# Side chain by side chain: a minibinder for a PadR regulator

The target was the transcription regulator PadR N-terminal domain-containing protein from Actinomycetes.

Target sequence: MSVIERRSLVLRGVLDLCLLSLLGERPVYGYELTERLAERDLLVSGGSAYPLLARLEKAGLVTSDKRPSLSGPPRKYYSLSETGIEALKSGTAEWIAISSSVTSLLQSPKPSTDNRTGVA

Starting minibinder: MPYYLEKYGSEEEAEKALREFLAEQFGLGEKDVKLLKRLYKERGLPYEALLDGAYLMFYVEKHSELAEIFEEAIKEVLRRKQ

Predicted complex (target, then binder):
Amino acid sequence: MSVIERRSLVLRGVLDLCLLSLLGERPVYGYELTERLAERDLLVSGGSAYPLLARLEKAGLVTSDKRPSLSGPPRKYYSLSETGIEALKSGTAEWIAISSSVTSLLQSPKPSTDNRTGVA
Amino acid sequence: MPYYLEKYGSEEEAEKALREFLAEQFGLGEKDVKLLKRLYKERGLPYEALLDGAYLMFYVEKHSELAEIFEEAIKEVLRRKQ
């Protein structure tokens, strides 16, 4: 598995949580979300954020409304729903626990073992 | 490569969806749509690539070259509005 493939698989598993976290700061429109993800090197290339926003809205974790713009048609702004706030809290706690366990395992020196089970 | 035909059934419906998407997600109006079409023509890309790129960007999560080209064209349109 290449480095690019591994990174993509990991990000795909956490990108929804990242979007919820950004929306927990304030309502934003879709292009702003993609820019903020890119700033943090969290953007998977090709439009991965927009289908995910649609799924989060369908699941009731995100709501949207159109807001006036100074120089163009109204933009669709996304916000966390009440359910989305709870999903962010629980998802954040779960991610911290999982990432701590993985990091601990990957950084552990291998202990010496008495290999008695190999006698049979 | 006619992803937009499978989704929308016609070029007319796909263009209507594109315009709504550009307005909702980027705040882009008719002048901006015309500029976007001109950028595709200047780059030697067919109009079908624009419609497919938009579909791929908004309905398909995995990377696609057409969606990437569409995104870069949108960034250029947005830069020119500043």
């Amino acid at each position: 598995m290449s480095v690019i493939e591994r990174r993509s698989l990991v990000l795909r598993g956490v990108l929804d949580l990242c979007l919820l976290s950004l929306l927990g700061e304030r309502p934003v429109y879709g292009y702003e979300l993609t820019e903020r993800l890119a700033e943090r090197d969290l953007l998977v290339s090709g439009g991965s954020a927009y289908p995910l926003l649609a799924r989060l809205e369908k699941a009731g974790l995100v709501t949207s409304d159109k807001r006036p713009s100074l120089s163009g048609p109204p933009r669709k702004y996304y916000s966390l729903s009440e359910t989305g706030i709870e999903a962010l809290k629980s998802g954040t706690a779960e991610w911290i626990a999982i990432s701590s366990s993985v990091t601990s395992l990957l950084q552990s020196p291998k202990p010496s073992t008495d290999n008695r089970t190999g006698v049979a | 490569m006619p992803y937009y035909l499978e989704k929308y059934g016609s070029e007319e419906e796909a263009e209507k969806a594109l315009r709504e998407f550009l307005a909702e997600q980027f705040g882009l109006g008719e002048k901006d749509v015309k500029l976007l079409k001109r950028l595709y023509k200047e780059r030697g890309l067919p109009y079908e690539a624009l419609l497919d790129g938009a579909y791929l960007m908004f309905y398909v999560e995995k990377h696609s070259e057409l969606a990437e080209i569409f995104e870069e064209a949108i960034k250029e349109v947005l830069r020119r509005k500043q």

All structures and binding outcomes here were computed, and none was checked by experiment.

## Round 1: E24D and H63Q

Together, E24D and H63Q seemed to help predicted binding. The shorter aspartate in binder helix 2 kept the salt bridge to target K66 and the backbone hydrogen bond with K76. Loop residue Q63 settled against target V44 and G46, where histidine had only grazed the surface, and binder E68 gained a hydrogen bond to target S45. Either replacement could have been responsible, and both entered the working design.

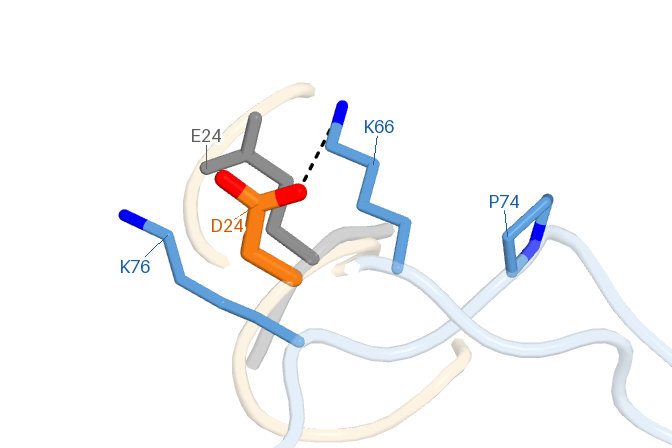
E24D beside target K66, P74 and K76, with the old side chain gray, the new one orange and target residues blue. The close-ups each come from a single predicted structure, whose polar contacts are dashed; a bond that most other predictions lack is treated as absent in the text.

## Round 2: Q25N and Q63A

In the model, Q25N and Q63A appeared to leave the binder worse at binding. Asparagine, a carbon shorter, lost the hydrogen bond from helix 2 to target Y78, while A63 kept target G46 but gave up V44. Either loss may have mattered, and the pair was dropped.

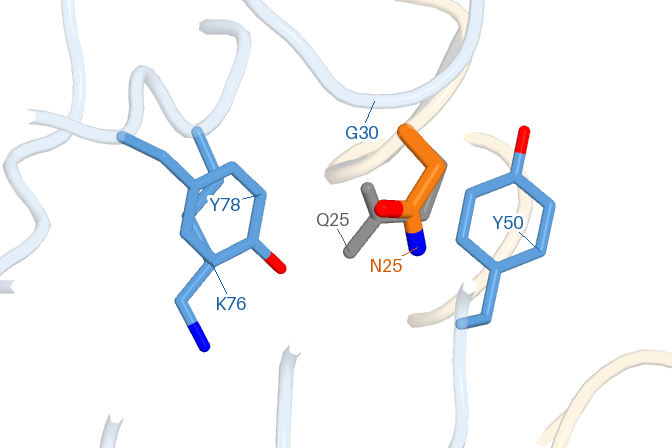
Q25N with target G30, Y50, K76 and Y78.

## Round 3: Q63F and E68S

Q63F with E68S was worth a look because it severely impaired predicted binding. Binder Q63 and E68, the latter in helix 5, had held the target's V44–G46 loop. Added bulk and shortened reach might have disrupted that fit, but the variant could not be placed reliably and was discarded.

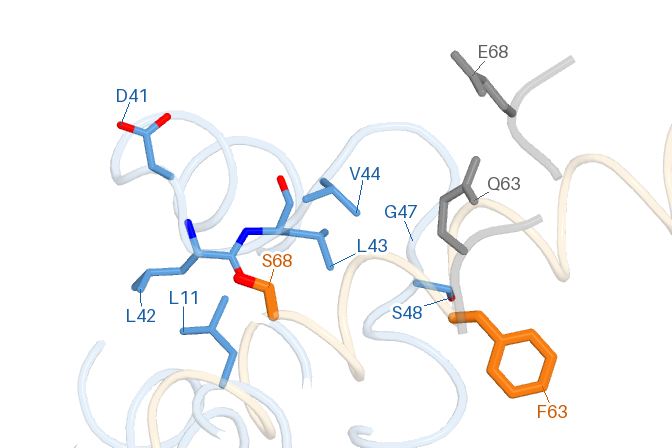
Q63F and E68S laid onto the earlier pose, near target L11, L43, V44 and G47.

## Round 4: K62L and L78E

The binder bearing K62L and L78E fell far below the working design in predicted binding. Loop residue K62 had only brushed target R12 and G46, whereas L78 in helix 5 had rested on target Y31. A charge plausibly suited that ring poorly, though no dependable structure emerged to show it. Neither replacement was kept.

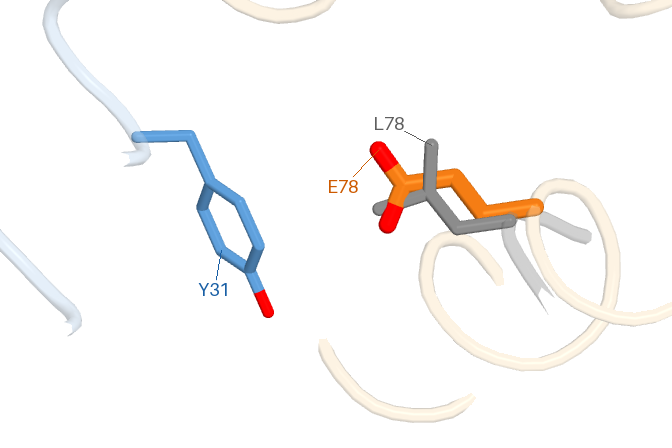
L78E next to target Y31.

## Round 5: F26W and Q63T

Following F26W and Q63T, the binder was expected to bind far less tightly. F26 in helix 2 had touched target Y31 and Y50, where tryptophan may have been too large. Branched threonine could also have disturbed the fit against target V44 and G46. The binding geometry was uncertain, and the working design stood.

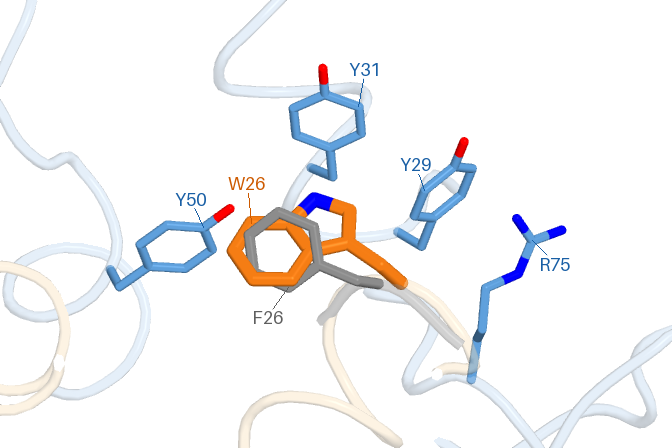
F26W laid onto the earlier pose, with target Y29, Y31, Y50 and R75.

## Round 6: F21P and L78F

With F21P and L78F made, the binder was predicted to bind worse. The new residues still met target Y50 and Y31, respectively, but binder M57 lost Y50 as binder F58 gained it, and the hydrogen bond from E68 to target S45 disappeared. Proline, lacking a backbone NH, may have strained helix 2. Both were set aside.

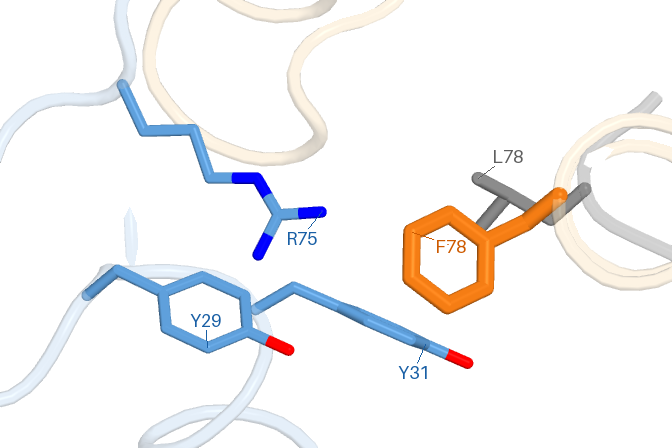
L78F with target Y29, Y31 and R75.

## Round 7: Q25K and F58H

Q25K and F58H seemed to hurt predicted binding badly. Binder Q25 had hydrogen-bonded to target Y78 and lain against Y50, while F58 in helix 4 had only skimmed target Y50 and P51. A charge among those tyrosines may have been costly, but no trustworthy pose confirmed this. The working design was unchanged.

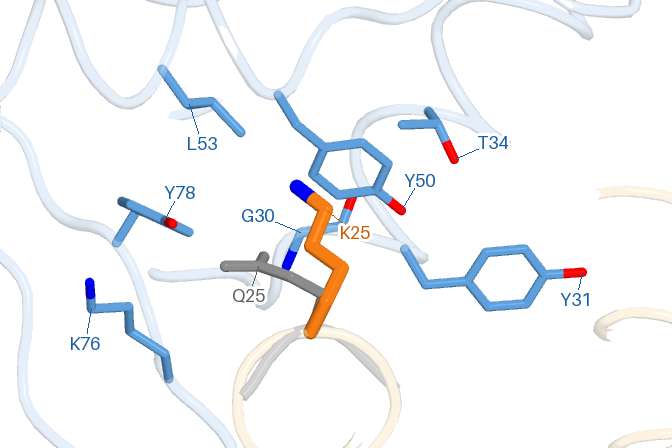
Q25K laid onto the earlier pose, among target Y31, Y50 and Y78.

## Round 8: Q25V and G29I

In the model, Q25V and G29I appeared to make a much poorer binder. Valine could not supply glutamine's hydrogen bond to target Y78, and isoleucine may have restricted the binder loop where glycine had grazed target P73. The modelled complex was too uncertain to tell, and neither was retained.

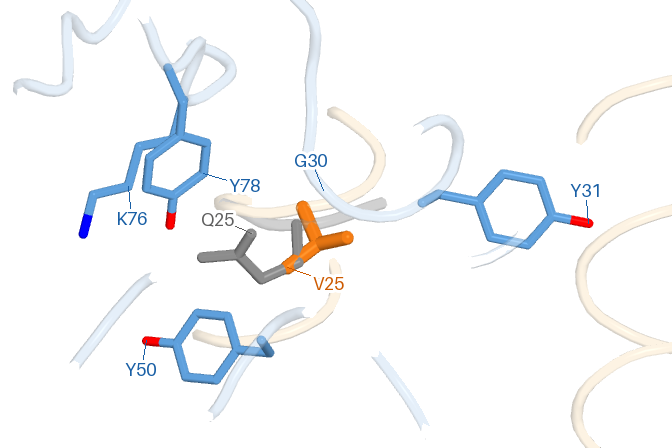
Q25V with target G30, Y31, Y50 and Y78.

## Round 9: L28F and M57Q

L28F with M57Q deserved attention for sharply weakening predicted binding. Loop position 28 stayed at the fringe of target P73. In helix 4, Q57 kept the backbone hydrogen bond to target S48 but lost methionine's packing against Y50, perhaps because an amide suited the ring less well. Binder Q25 also lost its backbone bond with target Y31. The pair was rejected.

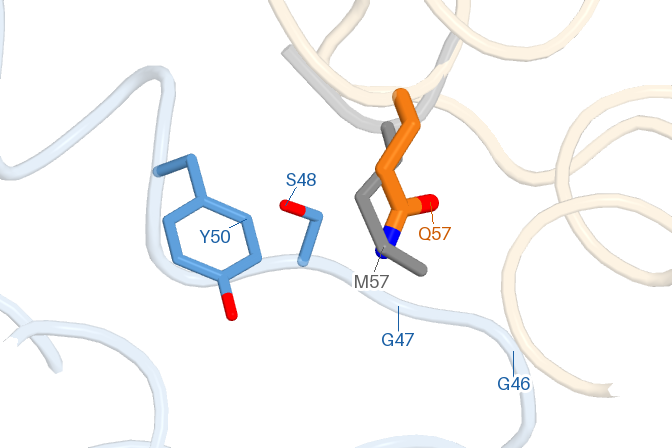
M57Q with target G46, G47, S48 and Y50.

## Round 10: F58H and Q63P

The binder bearing F58H and Q63P outperformed the working design in the predictions and replaced it. H58 remained marginal to target Y50 and P51. P63 kept target G46 and traded V44 for R12, while binder E68 lost its hydrogen bond to target S45. Proline may have steadied the binder loop, although neither replacement was tested alone.

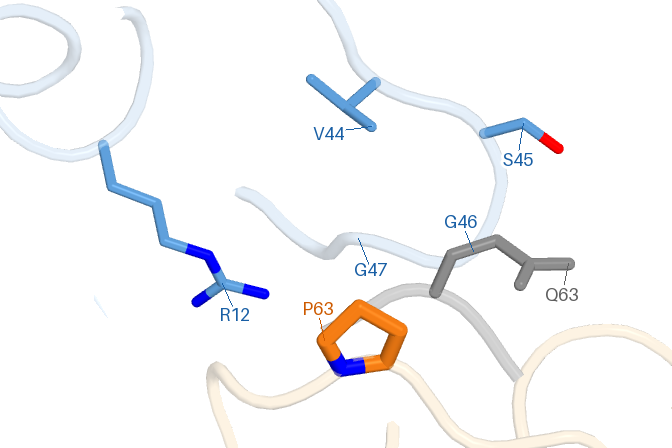
Q63P with target R12 and V44 through G47.

## Round 11: E61D and L78Y

Following E61D and L78Y, much weaker binding was predicted. Yet loop residue D61 preserved the packing against target P51 and the salt bridge to R55. Binder Y78 still lay on target Y31, and binder E68 regained its bond to target S45. The contacts did not explain the decline, and both replacements were dropped.

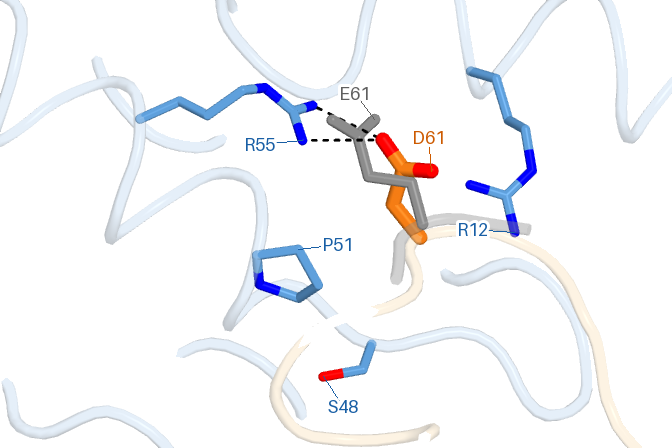
E61D with target R12, S48, P51 and R55.

## Round 12: Q25N and Y59F

Once Q25N and Y59F were made, the binder was expected to bind worse. N25 kept target Y31 and Y50 but lost both packing and hydrogen bonding with target Y78. Position 59 in helix 4 hardly reached target P51 either way, making the shortened amide the likelier cause. Neither went forward.

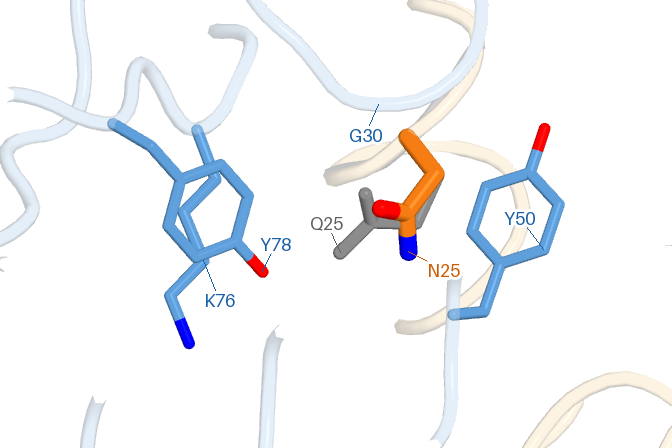
Q25N beside target G30, Y50, K76 and Y78.

## Round 13: Q25W and E61W

Q25W and E61W seemed to do great harm to predicted binding. Both tryptophans spread across more of the target, W25 reaching T34 and L53, and W61 reaching R12 and L15. However, the hydrogen bond to target Y78 and salt bridge to R55 vanished, and binder F26 and M57 left target Y50. Extra bulk apparently could not compensate, and the pair was discarded.

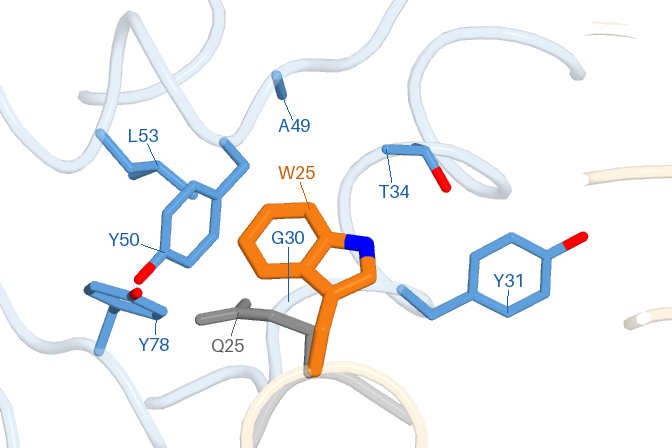
Q25W among target Y31, T34, Y50, L53 and Y78.

## Round 14: A23L and E68S

In the model, A23L and E68S appeared to leave binding far worse. A23 in helix 2 had sat against target P73, possibly with little room for leucine, while serine may have fallen short of target G46. No reliable pose distinguished these explanations, and the working design stayed.

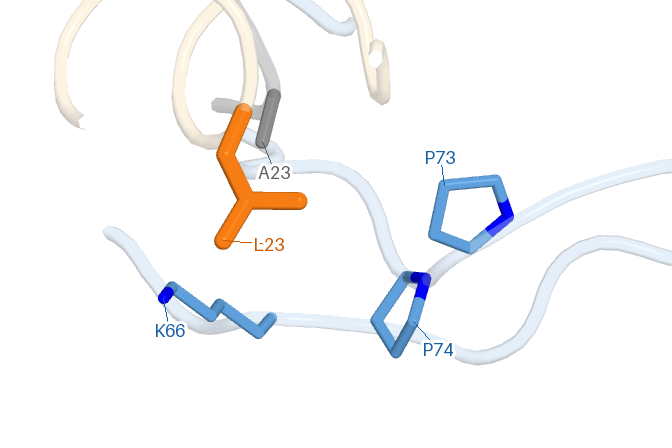
A23L with target K66, P73 and P74.

## Round 15: Q25V and Y59S

Q25V with Y59S merited a look because it greatly impaired predicted binding. V25 kept the backbone bond with target Y31 and touched G30 and Y50, but the short, nonpolar side chain lost target Y78. S59 remained peripheral to target P51, though removing a ring might have loosened the binder's own fold. Neither was adopted.

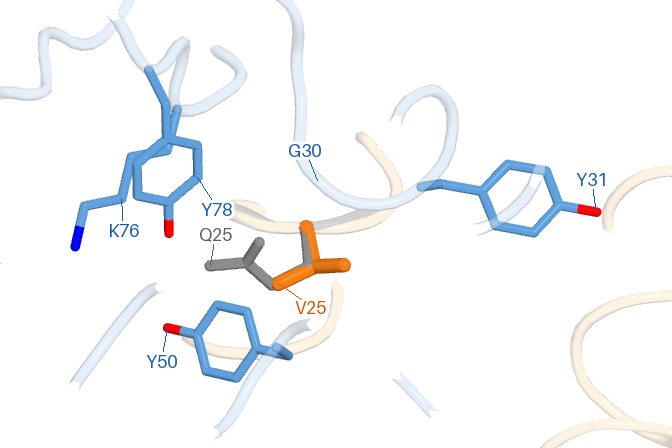
Q25V beside target G30, Y31, Y50 and Y78.

## Round 16: H58Q and P63A

The binder bearing H58Q and P63A surpassed the working design in predicted binding, and both were carried forward. Q58 still only skimmed target Y50 and P51, while A63 kept target G46 and gave up R12. These contacts offered no clear reason for the gain, but alanine at 63, part of the losing pair in round 2, was evidently acceptable here.

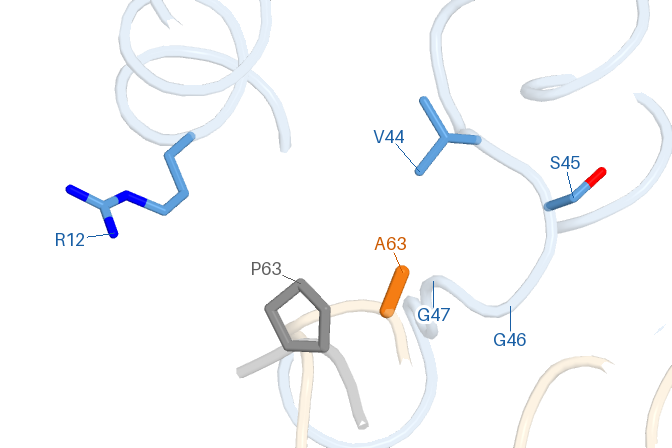
P63A with target R12 and V44 through G47.

## Round 17: Q25N and L56A

Following Q25N and L56A, the binder was predicted to hold on far less tightly. This time N25 hydrogen-bonded to target Y78, though it lost packing there. Binder S64 gained a backbone bond with target G46, while target S48 lost its packing with binder M57 and backbone bond with binder E61. L56 had made no lasting target contact, so it may have supported helix 4 from within. The pair was dropped.

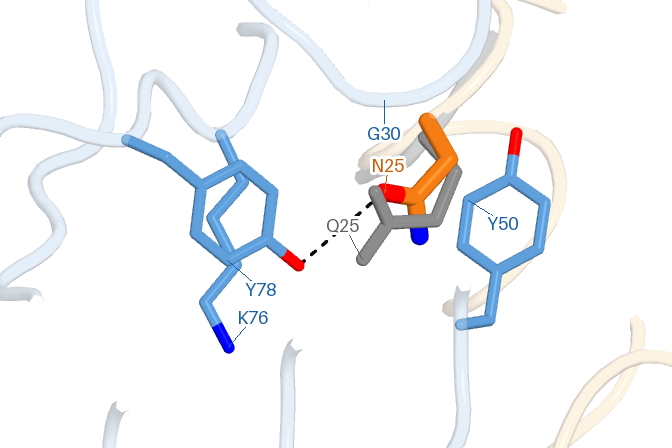
Q25N near target G30, Y50, K76 and Y78.

## Round 18: D24F and F26V

With D24F and F26V made, the binder was expected to bind far worse. Phenylalanine removed the charge that had paired with target K66, and valine removed the ring that had met target Y31 and Y50. Either could explain why no convincing complex emerged, and neither was kept.

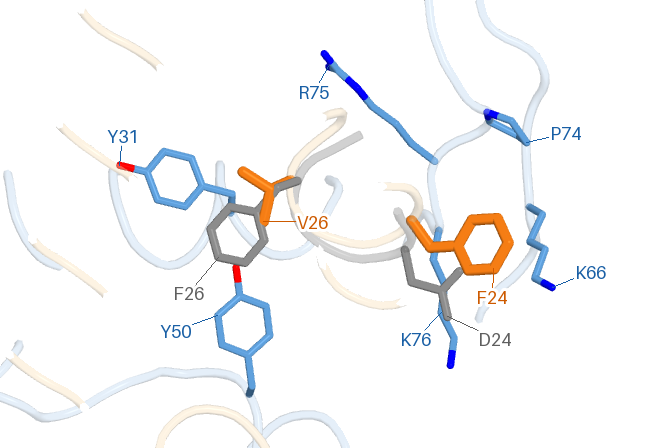
D24F and F26V with target Y31, Y50, K66 and K76.

## The final design

The best design came from round 16. It carried E24D, F58Q and H63A relative to the start and was predicted to bind far better, with a confidently modelled interface.

Final sequence: MPYYLEKYGSEEEAEKALREFLADQFGLGEKDVKLLKRLYKERGLPYEALLDGAYLMQYVEKASELAEIFEEAIKEVLRRKQ

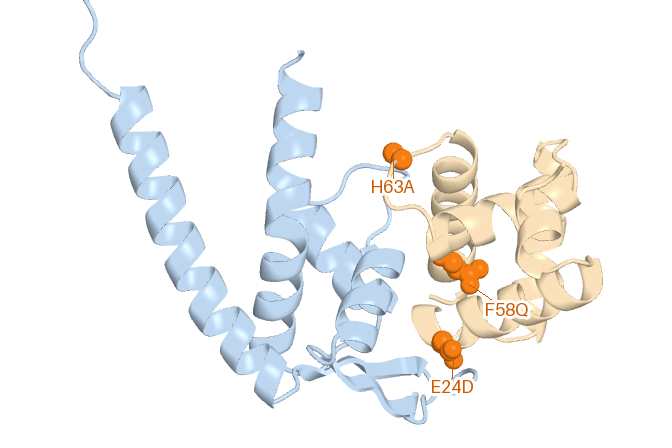
The final complex, with the target pale blue, the binder pale orange and side chains that differ from the start as orange spheres.

## What this target wants

In binder helix 2, the predictions favored an acid at 24 for target K66, a small alanine at 23 against target P73, and glutamine at 25 to both pack against and hydrogen-bond with target Y78. Every variant replacing Q25 fared worse, although each carried a second replacement. Hydrophobic side chains covered the target's other contacted tyrosines: binder F21, F26 and M57 on Y50, and binder F26 and L78 on Y31.

Elsewhere, the favored design used glutamate at 61 for target R55, with binder A63, A67, E68 and E71 gathered around target G46. Backbone hydrogen bonds tied it to target Y31, S48 and K76. Binder positions 58 and 63 offered the most room for variation.

The paired replacements suggested avoiding extra bulk at binder positions 23 through 26, proline in helix 2, polar substitutes for M57 or L78, and shorter side chains at 61 or 68. Touching more of the target did not by itself improve predicted binding.